Designing a minibinder for a ubiquinol-cytochrome c chaperone domain

The target is the ubiquinol-cytochrome c chaperone domain-containing protein from Alphaproteobacteria.

Target sequence: MDLLRHFRPSPFEIAARQLYIAAVEQARNPLFYQSCGVPDTPDGRFDMIVIHVVLLLRRMKQDREATSALSQALFDLMFADMDQNLREMGVGDVSVGPRIKAMAKNFYGRLAAYDQALAADAPEGALEAALRRNLYRKSAPSIDLVAAVADYMRREAEALAAVATDDLCRAAVRFGTPPAVS

Starting binder: MEEVVKKFEKLEKKAEKLRKRFLKKGLSEKELKKIHKEAKELFEELLDAMDELIEAHKKAGDDPEAKKIYLVLASILAKLRRKIIIMLLLTPN

Computed backbone of the complex, before any changes:
Amino acid sequence: MDLLRHFRPSPFEIAARQLYIAAVEQARNPLFYQSCGVPDTPDGRFDMIVIHVVLLLRRMKQDREATSALSQALFDLMFADMDQNLREMGVGDVSVGPRIKAMAKNFYGRLAAYDQALAADAPEGALEAALRRNLYRKSAPSIDLVAAVADYMRREAEALAAVATDDLCRAAVRFGTPPAVS
Amino acid sequence: MEEVVKKFEKLEKKAEKLRKRFLKKGLSEKELKKIHKEAKELFEELLDAMDELIEAHKKAGDDPEAKKIYLVLASILAKLRRKIIIMLLLTPN
Repeated sequence: MDLLRHFRPSPFEIAARQLYIAAVEQARNPLFYQSCGVPDTPDGRFDMIVIHVVLLLRRMKQDREATSALSQALFDLMFADMDQNLREMGVGDVSVGPRIKAMAKNFYGRLAAYDQALAADAPEGALEAALRRNLYRKSAPSIDLVAAVADYMRREAEALAAVATDDLCRAAVRFGTPPAVS
Repeated sequence: MEEVVKKFEKLEKKAEKLRKRFLKKGLSEKELKKIHKEAKELFEELLDAMDELIEAHKKAGDDPEAKKIYLVLASILAKLRRKIIIMLLLTPN
């Protein structure tokens, strides 16, 4: 029996890949880097992908029972590159282990911070603080640049909340125009 | 090493049991908050198990059998992280 013929992607796996591609393509829009001061580094580019996946996961939480397979598939796509580092730790340098543990803890903390900062009862400035800590890190962008990305995230969260679950499960999602600060 | 493997396998069973509850229909907000708390406790247990794995790896040095076990544990760890974190993200605090 050829087991490989039994591993066709489910509709949810196909939709999750399409959503992840949409998140990656939106995260690579030059406006975030050229106009919003996001560092144009591998870290900054991945951080923007994380932001867009958080927005999608928050929408999926509105209808958790209908979207659980989709959300797991989407999260697994984003998380795949981080899991590779753990495998490399197993072959080599003992000094890498504590770093990998810290990365795992910090990764969850980052996702949680964005999710909490987008809540209706979030303290004033919480999202901007999360962006300074997790996206801008050691750079020092002006308040206006951070506010522009925060407002973008709030706008996209509201737009996604209005997307029907059936459309979400078909990856019929389009992010809006990134901020152009000038 | 073998002691760490048993701990990771126990965590894997706990995570799967919690995931089955998480996937049930009709959960109240109170039940989802309880699942969040339990997922958080499992995440802390996972972090503690990672400390034990790091220590066991240092003790084993270049032992080929220990490296083989370490690779199995890395695979289990990757699965556990994804399963636990998604439950934390999709349940209310």

All structures and outcomes here are computed predictions, untested by experiment.

What happens when the binder's third helix takes the mutation L to H at position 88? The modelled interface improves. Both side chains rest against target Y108, but histidine also hydrogen-bonds to it, a plausible source of the gain. Binder H57 adds a hydrogen bond to the target's V91 backbone. This variant becomes the parent, the running best that each round modifies and is compared with.

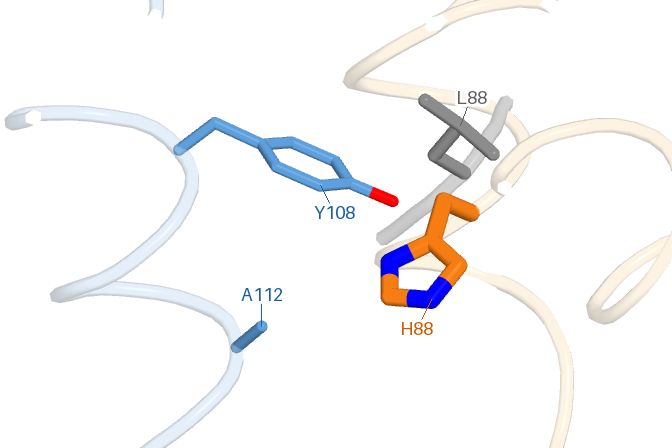
L to H at position 88, with the old side chain gray, the new one orange, and target Y108 and A112 blue. Throughout, dashed lines are the polar contacts of just the one model drawn; only those that persist from model to model count as bonds in the text.

How does the binder fare with F to Q at position 43, in the second helix, and L to M at position 90, in the third? The predicted effect is neutral, so the parent stays. Binder Q43 keeps target Y108 but loses A104, while the flexible methionine adds target M60 to K61 and S71. Loss and gain may cancel.

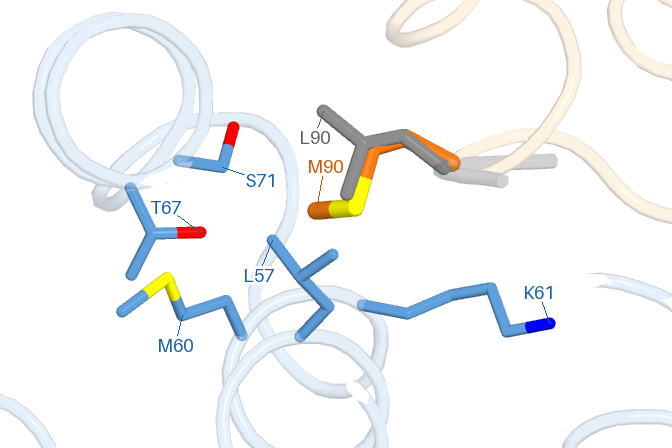
L to M at position 90, beside target M60, K61 and S71.

What about K to F at position 79, in the third helix? This is a poorer predicted binder and is dropped. Neither side chain touches the target consistently, and although binder H57 loses its hydrogen bond, the contacts offer no clear explanation.

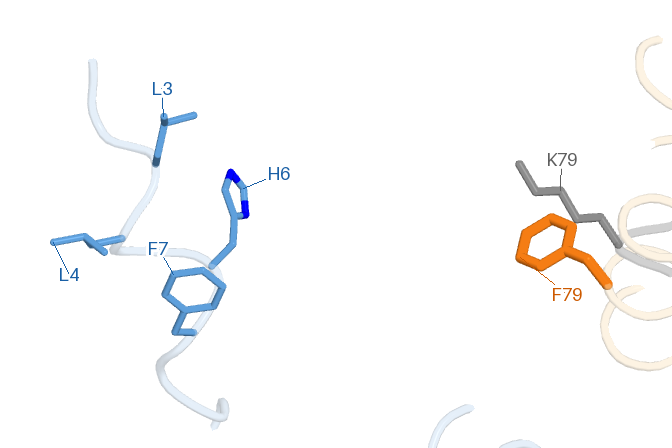
K to F at position 79, with target L3, L4, H6 and F7.

What follows from H to Y at position 57, in the second helix, with R to W at position 82, in the third? The modelled interface deteriorates, and the parent stands. Tyrosine trades the hydrogen bond to target V91 for contact with V94. Tryptophan lies against target F79, M82 and F107 but gives up arginine's salt bridge to D76. The new nonpolar contacts may not repay the lost polar ones.

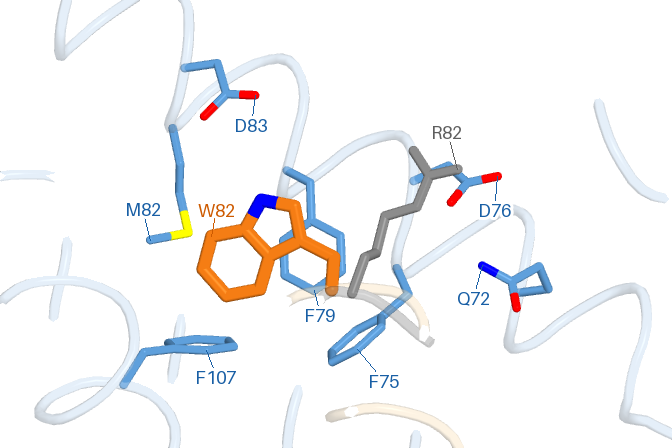
R to W at position 82, among target D76, F79, M82 and F107.

Does L to F at position 77, in the third helix, matter? It gives a far better predicted binder and the new parent. Leucine makes no lasting contact, whereas phenylalanine reaches target I100, K101 and A104. The larger ring probably fills space against this helix, outweighing binder M50's lost contact with target I100 and binder H57's lost hydrogen bond.

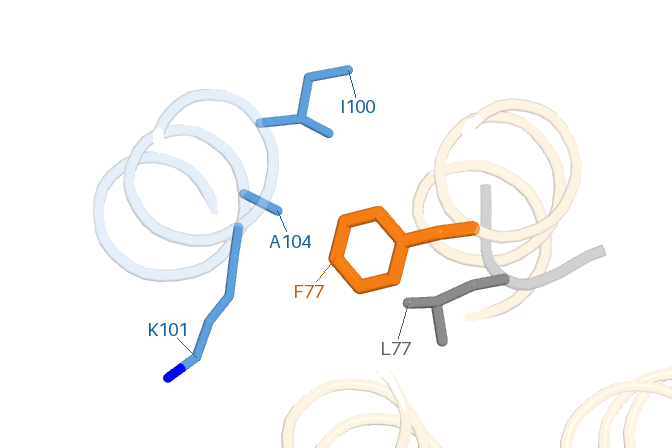
L to F at position 77, with target I100, K101 and A104.

How does the loop between the first two helices respond to G to H at position 26? The mutation is predicted to be harmless, but is not kept. The hydrogen bond to target E65 comes from the binder's backbone, so either residue supplies it.

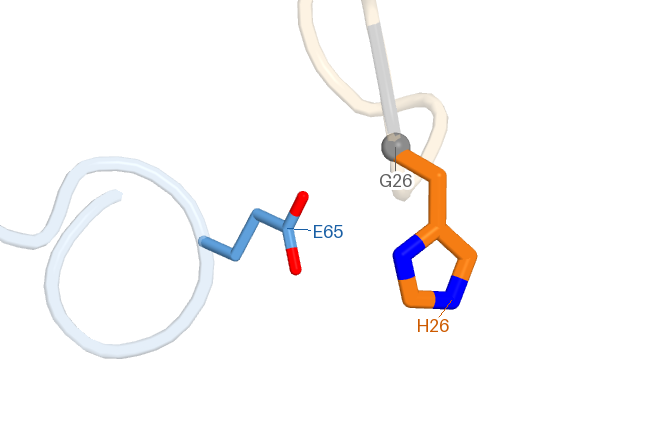
G to H at position 26, near target E65.

And K to H at position 67, in the third helix? The modelled interface holds level, leaving the parent in place. Histidine still touches target D93 without lysine's salt bridge, suggesting that this charge pair contributes little.

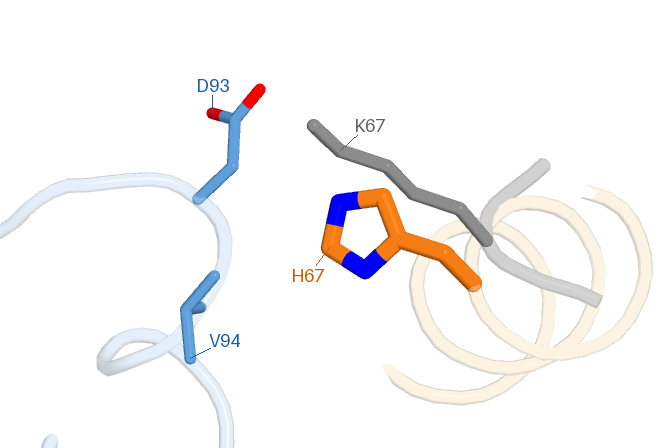
K to H at position 67, beside target D93 and V94.

What comes of L to R at position 27, in the loop, plus I to V at position 85, in the third helix? The predicted effect is strongly negative, and both are discarded. Arginine loses leucine's glancing contact with target R64 and E65. Valine still meets target F75 and Y108, with less bulk, and binder F22 loses its backbone hydrogen bond to target R64. A disturbed loop or looser packing could be responsible.

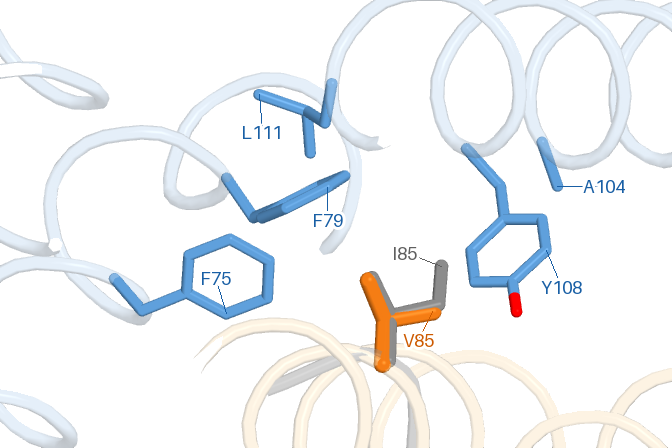
I to V at position 85, with target F75 and Y108.

What if the third helix carries Y to S at position 70 and L to F at position 90? The modelled interface deteriorates sharply, so the parent remains. Serine loses tyrosine's contact with target V96 and its hydrogen bonds to the V94 and G97 backbone. Phenylalanine adds target M60, R64 and S71, so touching more residues at one spot does not guarantee a better design.

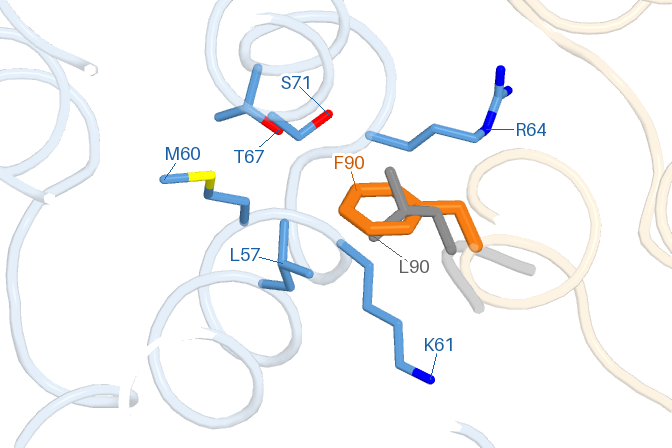
L to F at position 90, among target L57, M60, K61, R64 and S71.

Where do K to A at position 83 and H to F at position 88, on the same helix, lead? The pair is predicted to be harmful and is set aside. Phenylalanine touches target Y108 and A112 but cannot make histidine's hydrogen bond, a loss that fits the first round. Alanine also removes a faint contact with target Q72, so the cause is uncertain.

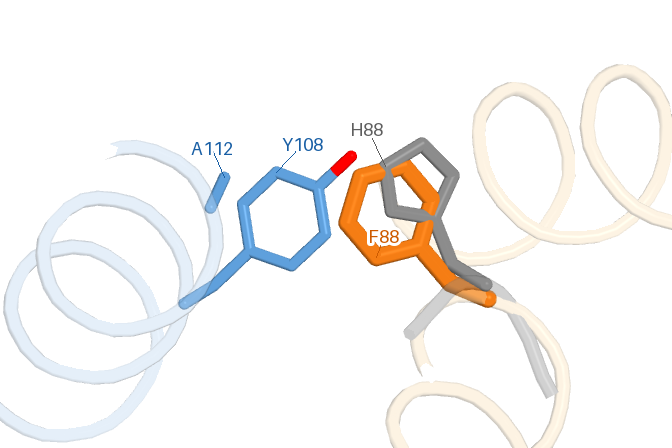
H to F at position 88, beside target Y108 and A112.

How about F to E at position 22, in the first helix, with I to F at position 54, in the second? The result is a much poorer predicted binder, and neither is kept. Glutamate replaces aromatic packing against target R64 with a salt bridge. Binder F54 keeps target G97 but loses P98, while binder M50 and F77 both lose target K101. The charge pair apparently cannot offset the lost packing.

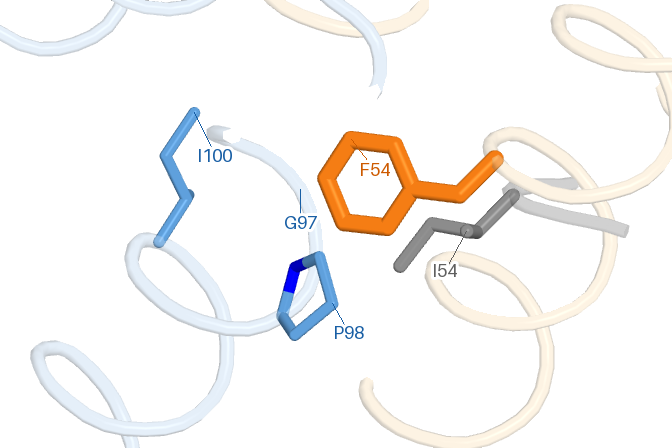
I to F at position 54, with target G97, P98 and I100.

What is the effect of R to Q at position 19, in the first helix, alongside K to A at position 83? The predicted effect is negative, and the parent is retained. Binder R19's hydrogen bond and K83's light touch, both to target Q72, disappear. Engaging that glutamine may matter here, though neither mutation is tested alone.

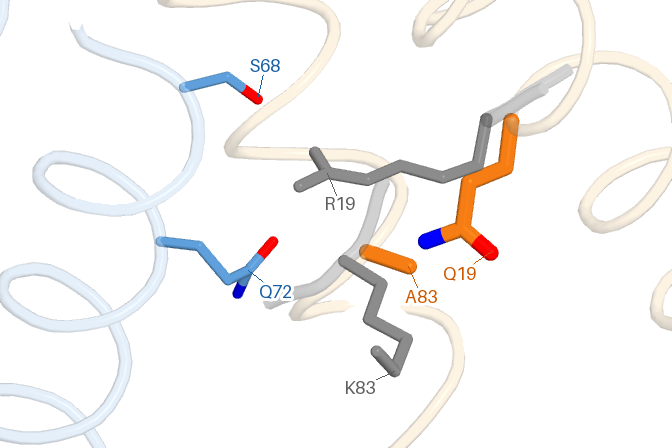
R to Q at position 19 and K to A at position 83, near target S68 and Q72.

What do K to H at position 25, in the loop, and L to D at position 89, in the third helix, bring? They are predicted to be harmful and are left behind. Histidine gains a hydrogen bond to target E65, and aspartate a salt bridge to target K61, but leucine's contact with target F75 goes. Placing a charge beside the target's nonpolar L111 may cost more than these bonds return.

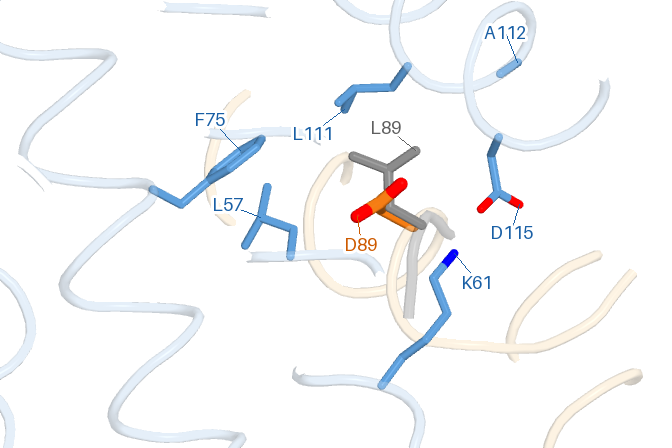
L to D at position 89, with target K61, F75 and L111.

How does the third helix take R to I at position 81 and L to M at position 89? The modelled interface improves greatly, and both enter the parent. Isoleucine keeps target F79 and A104 while shedding the salt bridge to D83. Methionine leaves target F75, keeps L111 and the backbone hydrogen bond to K61, and reaches L57, R58 and D115. Better nonpolar fit is a likely reason, though the credit cannot be divided. Binder R19's bond to target Q72 vanishes, so it seems dispensable.

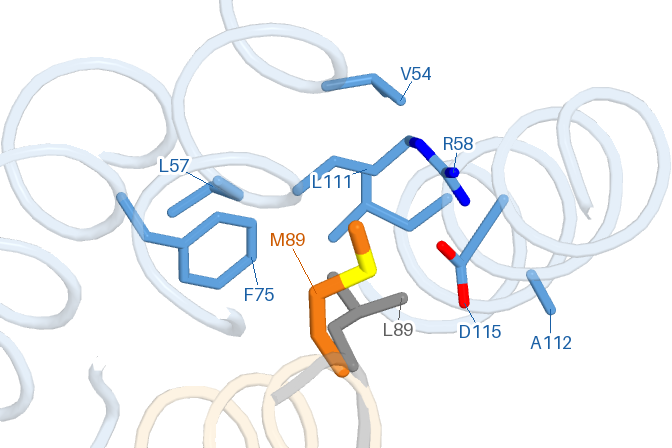
L to M at position 89, among target L57, R58, L111 and D115.

What does Y to T at position 70 do by itself? It is predicted to be harmless, with no change of parent. Threonine loses tyrosine's packing against target V96 and G97 and the hydrogen bond to the latter's backbone. Tyrosine thus looks optional in this parent, and the earlier setback may reflect serine specifically or phenylalanine at position 90.

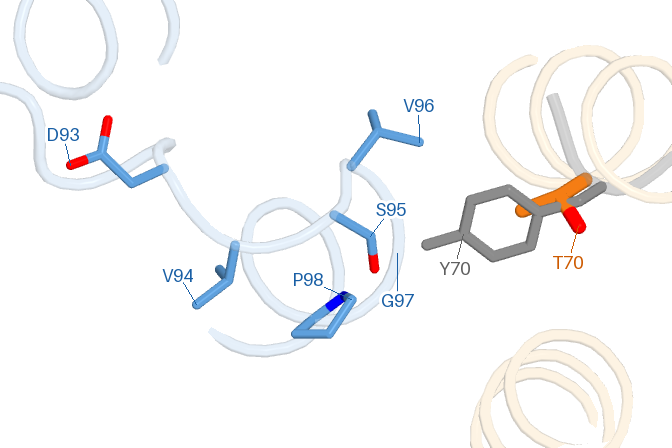
Y to T at position 70, beside target V96 and G97.

What if I to F at position 54 is paired with N to L at position 93, the binder's tail? The predicted effect is negligible, and neither is adopted. The ring meets target S95 and P98, while either tail residue only grazes target Q116. This hints that glutamate at position 22 drove the earlier decline, although the parent differs.

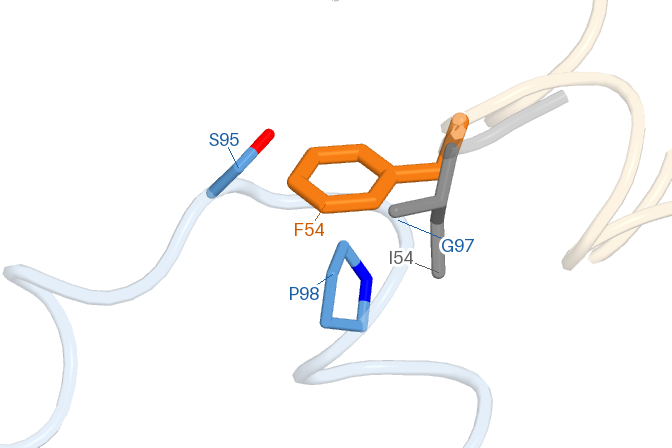
I to F at position 54, with target S95, G97 and P98.

And I to E at position 54? The modelled interface is about as good, and the parent stays. Glutamate keeps target P98 and loses G97, suggesting that this position tolerates quite different chemistry.

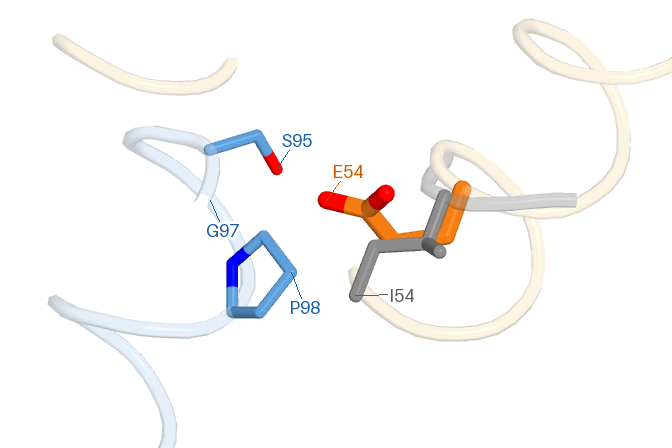
I to E at position 54, near target S95, G97 and P98.

The best design overall, a far better predicted binder than the start, combines L to F at position 77, R to I at position 81, L to H at position 88 and L to M at position 89.

Its sequence: MEEVVKKFEKLEKKAEKLRKRFLKKGLSEKELKKIHKEAKELFEELLDAMDELIEAHKKAGDDPEAKKIYLVLASIFAKLIRKIIIMHMLTPN

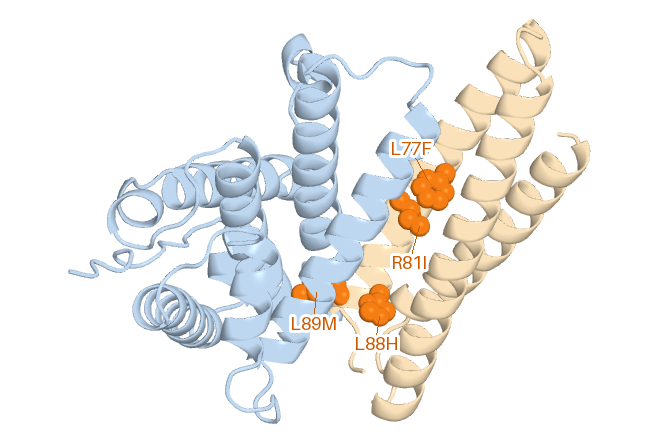
The final complex, with the target pale blue, the binder pale orange and the mutated side chains as orange spheres.

The predictions favor an interface carried mainly by the binder's third helix. Position 77 suits an aromatic ring against target I100, K101 and A104, and position 88 a side chain that both packs against and hydrogen-bonds to target Y108. Isoleucine at 81 and methionine at 89 are favored together, the first against target F79 and A104, the second spanning target L57 to L111. Paired mutations suggest, less firmly, keeping binder R82 for target D76, binder I85 for target F75 and Y108, and binder F22 for target R64.

Binder positions 26, 54, 67 and 70 tolerate some change. The models disfavor phenylalanine at 79 and, with the caveat that each comes with a second mutation, charged residues at 22, 27 and 89 and bulky rings at 82 and 90. On this target, a new salt bridge appears to be a poor substitute for well-fitted packing.